Reading mutations in a minibinder against MlaC

The starting design is a 71-residue minibinder whose four helices and connecting loops are modelled against the phospholipid-binding protein MlaC from Oceanospirillaceae. All structures here, and all verdicts on whether binding rises, falls or holds steady, come from computation rather than measurement.

Target sequence: MLGRFIFLATLLMGTLSPAQANWDSASQIMETATADMLALVNDERLRQPENVDELMGEIDKLVGESVDFEYIAKSIMGKYYRRASDKEVADFAVVVKSTLLRTYAKAVVGFNFKEFEIIPPVEQSPDPDKQIVNVNVSAEDGTVYSLLYYMVYKDDRWLLVNVVVDGINLRITFRNQFAGLMEQHGKIAKVIEQWSEAMSDKVSGA

Starting binder sequence: MKQDFEAMGYTPLQAKLEEILEDLDEELGLEGEFDPEEDFFLDAYLFEHGFEFGSEAFDELEDAFQRAYRR

Modelled complex:
Amino acid sequence: MLGRFIFLATLLMGTLSPAQANWDSASQIMETATADMLALVNDERLRQPENVDELMGEIDKLVGESVDFEYIAKSIMGKYYRRASDKEVADFAVVVKSTLLRTYAKAVVGFNFKEFEIIPPVEQSPDPDKQIVNVNVSAEDGTVYSLLYYMVYKDDRWLLVNVVVDGINLRITFRNQFAGLMEQHGKIAKVIEQWSEAMSDKVSGA
Amino acid sequence: MKQDFEAMGYTPLQAKLEEILEDLDEELGLEGEFDPEEDFFLDAYLFEHGFEFGSEAFDELEDAFQRAYRR
């Protein structure tokens, strides 16, 4: 949790700071998206195992234009991104999107979510085009899951570029997986090819 | 009052990292009880300060932080 003292001086010099307005708009997007997602994953029919493809399709509709999968692909590639062709980045973005949607659809049916709360920041982001929205999601058993949504304002819209789930940073987790596969295969195109198989193995027991 | 870490002999990268940690200690009011591994999310700090995920600057700062504080 960041302190307020440095940013308070900056705010006083720039009245009507865009940073405050920009967090509010990012949080409004996330409030609506979170409410819609909870309704989807709590739908008793869509939760059935035989309906996982339909659930994946509904999740895709919610997130498909609001998530910057090329940004995410670049951030997962990490240091290897600078050696990747534009085609390799685009190909990886497609693979990442596909595996994330499938993995998420299969995972959420094991949870019984009740409600959520957006937690205001202690301090304004110094870059108004980059906001982190903290959301606590409560399960029916009383468990609270902390979510941090990393948002970028780009092309006149907010786009999701990372999530931290209870301290587990998805960018860092997947970057480590990508680096491990690079150690095995040595070529970015080969790692992209193997990515779906590697992720399928991690969730095959679900 | 910010220290001038480059005048103290720090490399530019070390100086930037130490400036980040000094700013966080002041903002959080930890009074010397700051533990970087428990109290700091470096990627969130860099993200909010305009660094792009996957950029060379981001990766170098993240690596330097891990070398300095995750011994």

At the outset, F47 on binder helix 3 rests against target K130, I132, Y150, V152 and V161. In the preceding loop, binder D43 hydrogen-bonds to target Y150 and N169 and forms a salt bridge with R171. In the following loop, binder F53 lies against target Y71, S75, Y150 and R171. From helix 4, binder D59 pairs with target R82, and binder E62 with target R171 and R175. Each mutant is made from, and compared with, the best design so far, called the working design.

What happens when the starting design receives D39A in helix 2 and L42Y in the next loop? The modelled interface improves greatly, and this mutant becomes the working design. Neither original residue has a steady partner. Now A39 grazes target G167 and I168, and Y42 rests on target I172, while binder D59 reaches target G78 and binder D63 pairs with target R175. Removing a charge and adding a ring plausibly suits this nonpolar patch, though the two contributions cannot be separated.

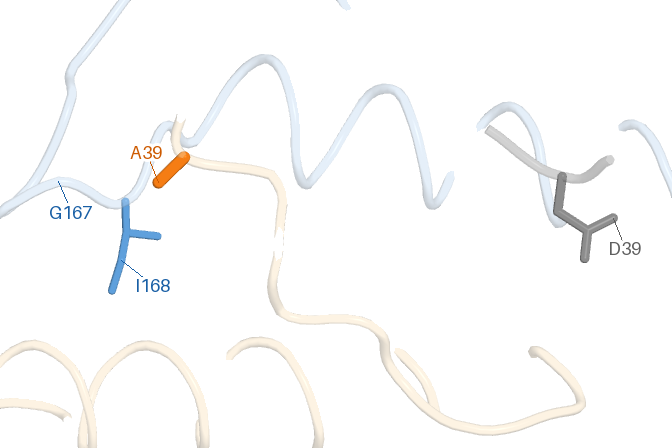
D39A near target G167 and I168, with the old binder laid onto the new pose, the old side chain gray, the new one orange and target residues blue. These views use one predicted model apiece and draw its polar contacts as dashes; the description keeps to bonds found in a majority of the models.

How does the design respond to E18L in helix 1 with E62D and R70F in helix 4? The set is predicted to be advantageous, and all three are carried forward. Position 18 still meets target I168, now with a better-matched hydrocarbon side chain. The shorter D62 keeps the salt bridge to target R175 but loses R171, and F70 gives up a faint contact with target N176. The backbones of binder A39 and F41 gain hydrogen bonds to target N169, and binder F40 meets target I168, although Y42 leaves target I172. The leucine is a plausible source of the gain, but it is not tested alone.

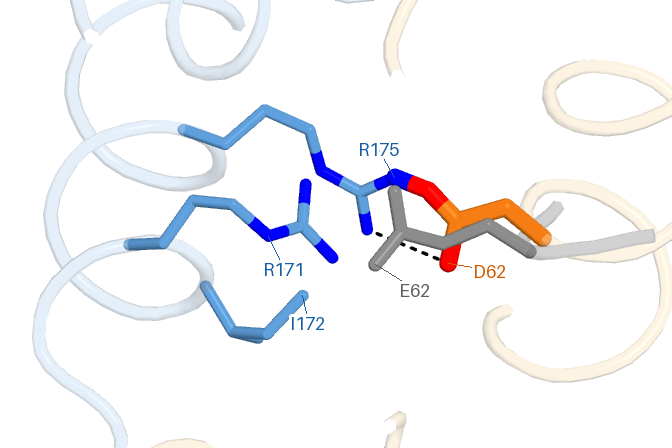
E62D with target R171, I172 and R175.

What follows from K16E in helix 1 and D62Q in helix 4? They are predicted to be severely damaging, and the mutant cannot be placed reliably on the target. In the working design, K16 lies along target A107 and F111, and D62 pairs with target R175. Glutamate may suit that nonpolar surface less well than the long stem of lysine, and neutral glutamine cannot form a salt bridge. Either could be responsible.

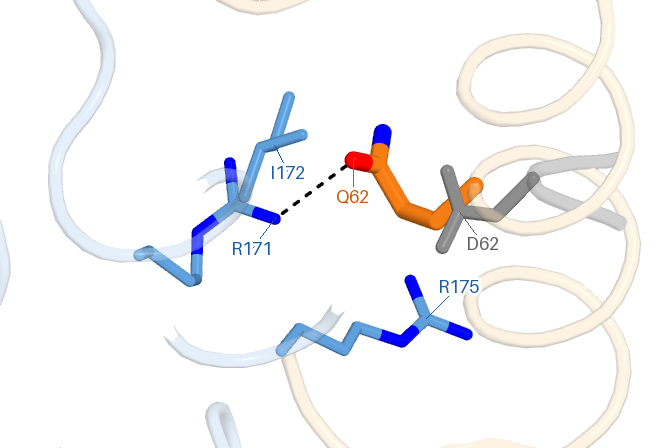
D62Q with target R171, I172 and R175.

What is the effect of L18I in helix 1 and E56D in helix 4? The modelled interface deteriorates. Locally little changes, since I18 still meets target I168 and D56 still skims target R82. Farther off, binder L13 and K16 gain contacts around target K106 to V109, while binder D25 and E31 lose target Q177 and Q184, respectively. The differently branched isoleucine may shift how helix 1 sits.

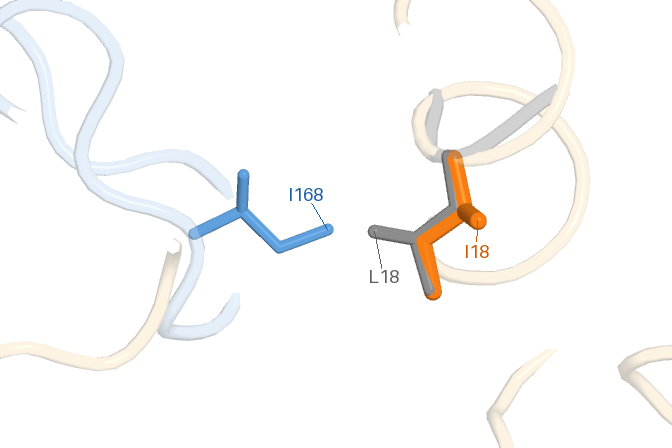
L18I beside target I168.

How do E27Y in helix 1 and E52D in the loop after helix 3 fare? This pair is predicted to be damaging. D52 preserves the salt bridge to target K130, but Y27 exchanges one with target R102 for contact with V203. The lost charge pair seems the likelier cost, and a new hydrogen bond from binder E38 to target N176 does not rescue the mutant.

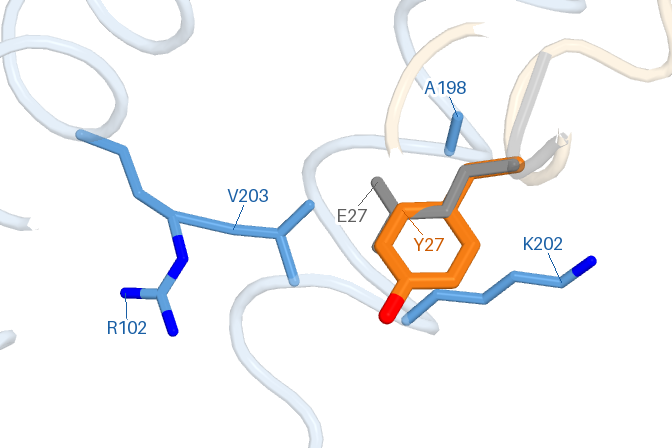
E27Y with target R102, A198, K202 and V203.

What comes of combining L17Y in helix 1 with the loop mutations G29R and D43N? The modelled interface deteriorates sharply, leaving no trustworthy arrangement of the two proteins. Beforehand, L17 sits among target V165, I168 and L170, the G29 backbone bonds to target Q184, and D43 links target Y150, N169 and R171. A hydroxyl among nonpolar groups, a less flexible loop and a missing charge are all possible causes.

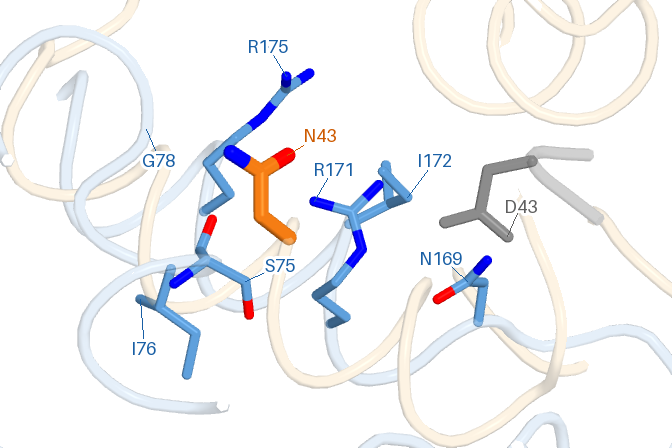
D43N, with the mutant laid onto the earlier design's pose, near target N169, R171, I172 and R175.

What if L17F in helix 1 is paired with the loop mutation F41L? The combination is predicted to be damaging. F17 keeps the leucine's partners and adds target T103, Y104 and A107, while L41 retains both the backbone bond to target N169 and the contact with I172. Despite further gains elsewhere, binder E31 loses target Q184. The larger ring may displace helix 1, a reminder that touching more residues need not mean fitting better.

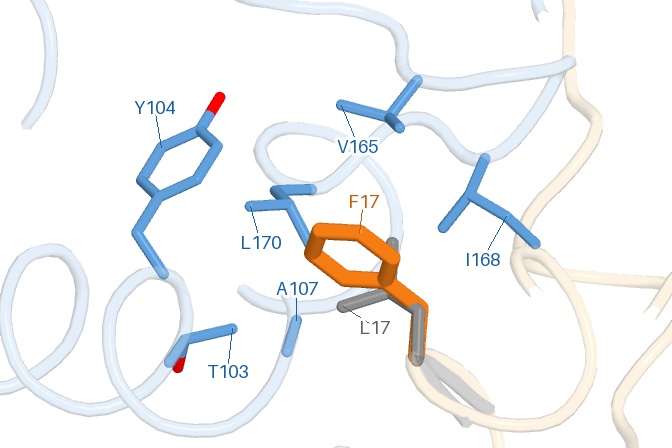
L17F among target T103, Y104, A107, V165, I168 and L170.

Where do D25H in helix 1 and A44P in helix 3 lead? Here the modelled interface deteriorates. The hydrogen bond from D25 to target Q177 fades to a glancing contact. P44 only brushes target I132 and Y150, whereas the alanine backbone hydrogen-bonds to Y150. Proline lacks an amide hydrogen and restricts the backbone, which may explain that loss, but either missing bond could matter.

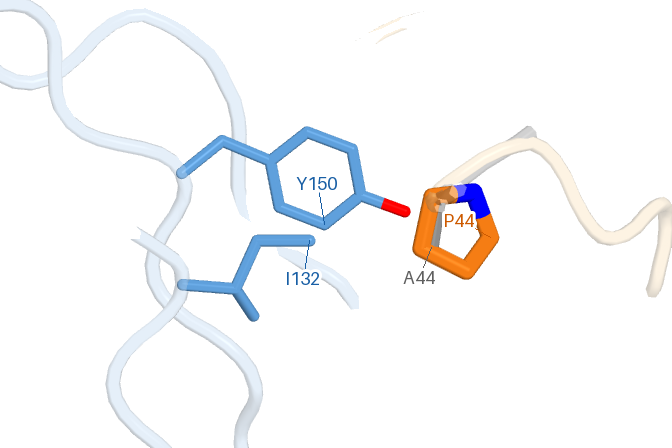
A44P beside target I132 and Y150.

What do F40Y in helix 2 and Q66E in helix 4 do? Together they are predicted to be damaging. F40 lies against target G167 and I168, but Y40 makes only weak contact with target N169 and I172. E66 loses the glutamine's hydrogen bond to target N176 and merely skims R175. The added hydroxyl may be unwelcome at the nonpolar patch, and placing an acid near an arginine does not guarantee a salt bridge.

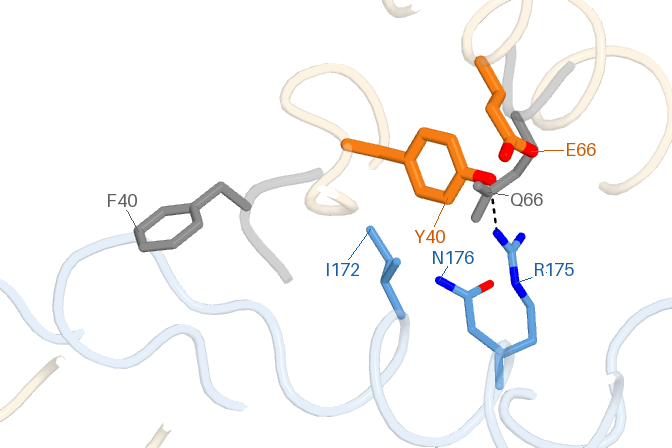
F40Y and Q66E, with the old binder laid onto the new pose, near target I172, R175 and N176.

How does the design take F41Y in the loop after helix 2 and E48Y in helix 3? Both are predicted to be tolerated, with no clear gain, so the working design stands. Y41 keeps the backbone bond to target N169 and the contact with I172. Y48 adds target P126 and K130 to the glutamate's partners, S125 and I132. That broader coverage apparently counts for little.

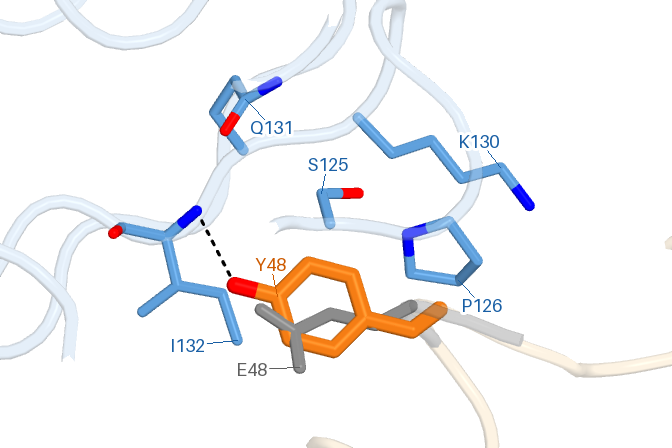
E48Y with target S125, P126, K130, Q131 and I132.

What results from L21S in helix 1, A44V in helix 3 and the loop mutation F53I? The modelled interface holds about level, and the mutations are not kept. S21 retains the backbone bond to target Q177 but gives up L170, T173 and F174. V44 trades a backbone bond to target Y150 for packing against I132 and Y150. I53 keeps target Y71 and S75 and exchanges R171 for K74. Gains may offset losses, so none is shown to be harmless alone.

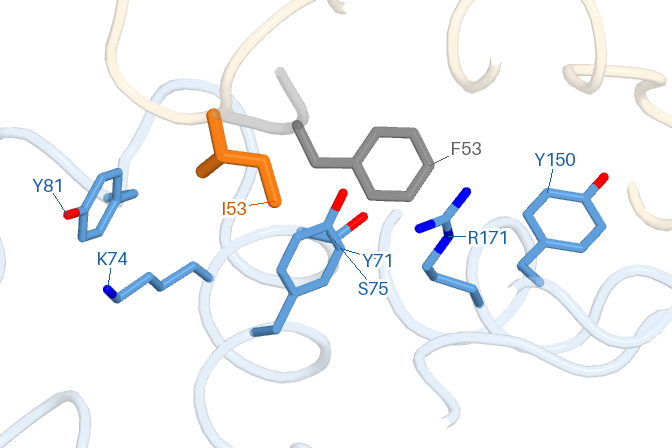
F53I with target Y71, K74, S75, Y81, Y150 and R171.

What happens with P12V in helix 1 and the loop mutation D43N? The pair is predicted to be highly damaging. V12 meets target F111 just as proline does. N43, however, loses the hydrogen bonds to target Y150 and N169 and the salt bridge to R171, keeping only a trace of contact with Y150. Although other contacts also shift, both mutants containing D43N fare very poorly, which suggests that this site needs the charge of aspartate as well as its shape.

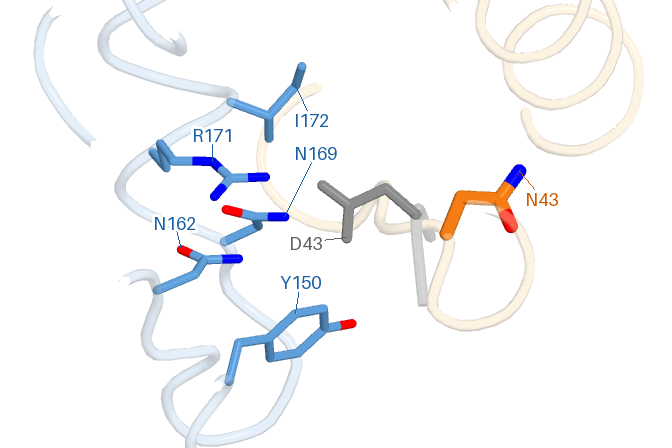
D43N with target Y150, N162, N169, R171 and I172.

How do the loop mutation F34L and D59Y in helix 4 play out? The modelled interface deteriorates greatly. Position 34 hardly reaches target T173 with either side chain. D59 lies against target K79 and pairs with R82, whereas Y59 meets target G78 and bonds to the backbone of K74. Binder D25 and E31 also lose their hydrogen bonds to the target. Removing an acid from a basic patch is the more evident explanation, though F34 might support the binder's own fold.

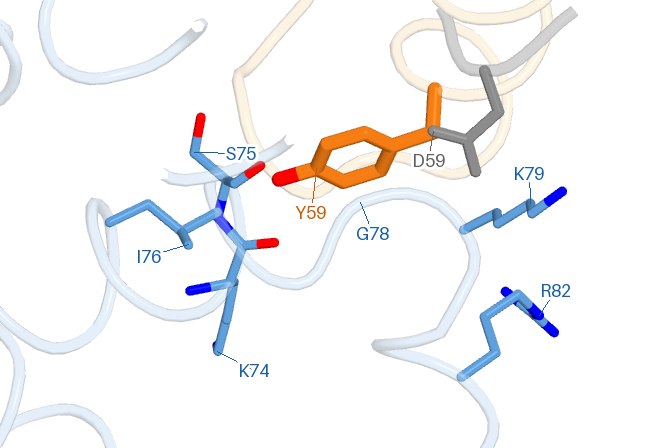
D59Y with target K74, S75, I76, G78, K79 and R82.

What is the outcome of F40R in helix 2 with A44Y in helix 3? These mutations are predicted to be strongly damaging. R40 still meets target I168 but leaves G167, Y44 keeps the backbone bond to target Y150, and binder E48 loses target S125. Such modest changes do not explain so large a decline. A charge on the nonpolar patch or excess bulk at position 44 could contribute.

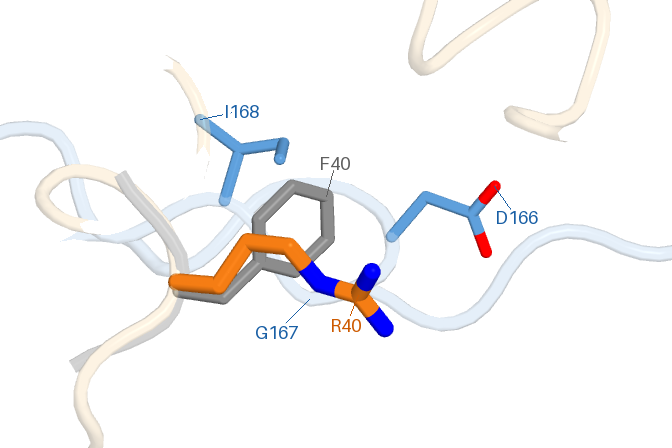
F40R beside target D166, G167 and I168.

What about L28Y in helix 1 with A44I in helix 3? The modelled interface deteriorates severely, and no dependable placement emerges. In the working design, L28 fits against target Q177, L181 and W195 while its backbone bonds to Q194, and A44 bonds to target Y150. Either larger side chain might crowd its site. Valine at 44 appears in a tolerated mutant, so that position seems to have at least a little room.

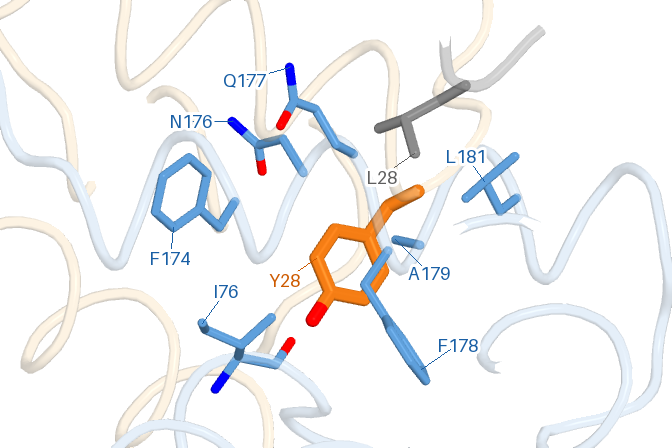
L28Y, with the mutant laid onto the earlier design's pose, near target F174, Q177, F178 and L181.

How does the design respond to the loop mutation F53P and D62E in helix 4? The modelled interface improves, and both enter the working design. P53 keeps target Y71 and S75, adds K74 and releases R171. E62, which restores the starting residue, pairs with both target R171 and R175, where aspartate reaches only R175. The longer acid plausibly spans the arginines better, and proline may steady the loop, but neither mutation is tested alone.

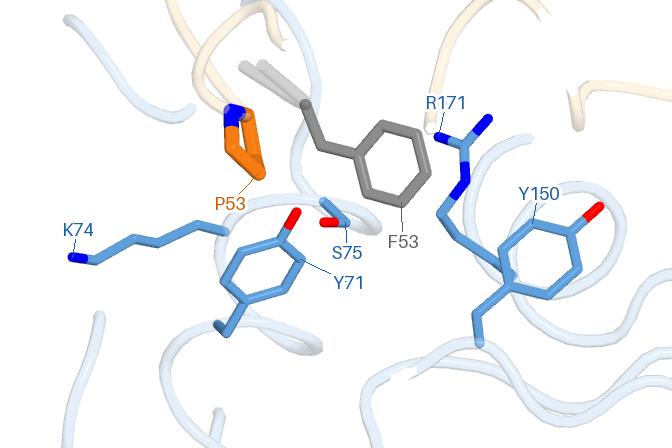
F53P with target Y71, K74, S75, Y150 and R171.

What follows from the loop mutation F41E and E48A in helix 3? They are predicted to be tolerated, leaving the working design as it is. E41 loses the backbone bond to target N169 but stays against I172 and pairs with R175. A48 gives up target S125 and I132, keeps P126 and forms a backbone hydrogen bond with D127. Binder E52 also pairs with target K130, so new polar contacts may balance the losses.

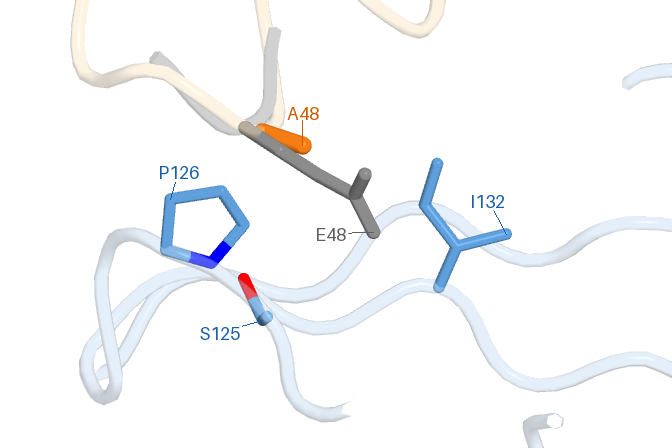
E48A beside target S125, P126 and I132.

What do the neighboring helix 3 mutations E48M and H49V do? The modelled interface is essentially unchanged in quality, and they are not carried forward. M48 covers target S125, P126 and I132 as glutamate does, while V49 loses the histidine's contact with target P126. Binder F47 gains a backbone bond to target K130. This end of the helix appears undemanding about side chains.

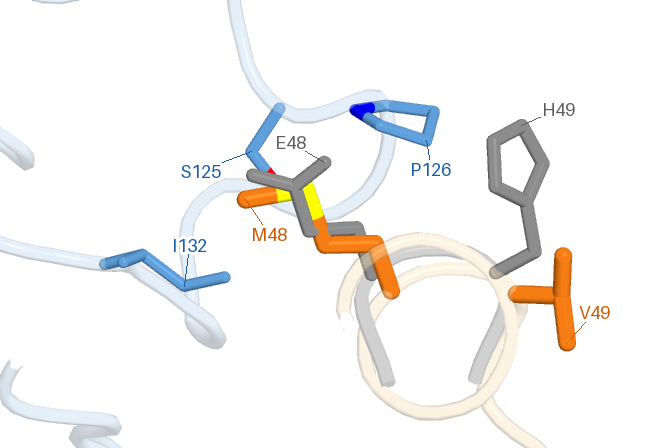
E48M and H49V beside target S125, P126 and I132.

The best design overall is the working design reached with F53P and D62E. It differs from the start by E18L, D39A, L42Y, F53P and R70F, and its interface is confidently modelled and predicted to be far better.

Final binder sequence: MKQDFEAMGYTPLQAKLLEILEDLDEELGLEGEFDPEEAFFYDAYLFEHGFEPGSEAFDELEDAFQRAYFR

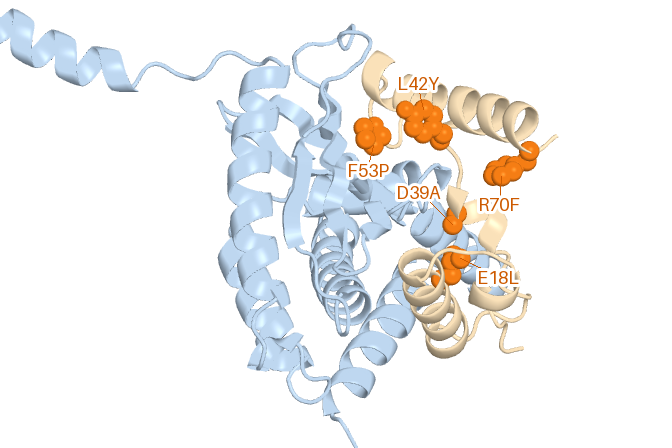
The whole final complex, with the target pale blue, the binder pale orange and the side chains that differ from the start as orange spheres.

The predictions favor a binder that combines a fitted nonpolar face with well-placed acids. Along helix 1, binder L13, L17, L18, I20, L21, L24 and L28 cover a surface that includes target F111, V165, I168, L170, F174 and W195. Beside target G167 to N169, the favored arrangement has a small, uncharged residue at binder position 39 and phenylalanine at 40. Binder F47, never varied, supplies an aromatic contact around target I132 and Y150.

The favored acids are binder D43 at target Y150, N169 and R171, binder D59 at target R82, and binder E62 across target R171 and R175. Binder D25 and E27 appear to help at target Q177 and R102. Binder positions 48 and 49 allow variety, 41 accepts tyrosine or glutamate, and 53 needs no aromatic ring. Because the mutations come in groups, the cautions are inferences: the predictions disfavor neutralizing those acids or reversing the charge at binder position 16, placing aromatic rings at 17 or 28, making 40 more polar, and putting proline or anything larger than valine at 44.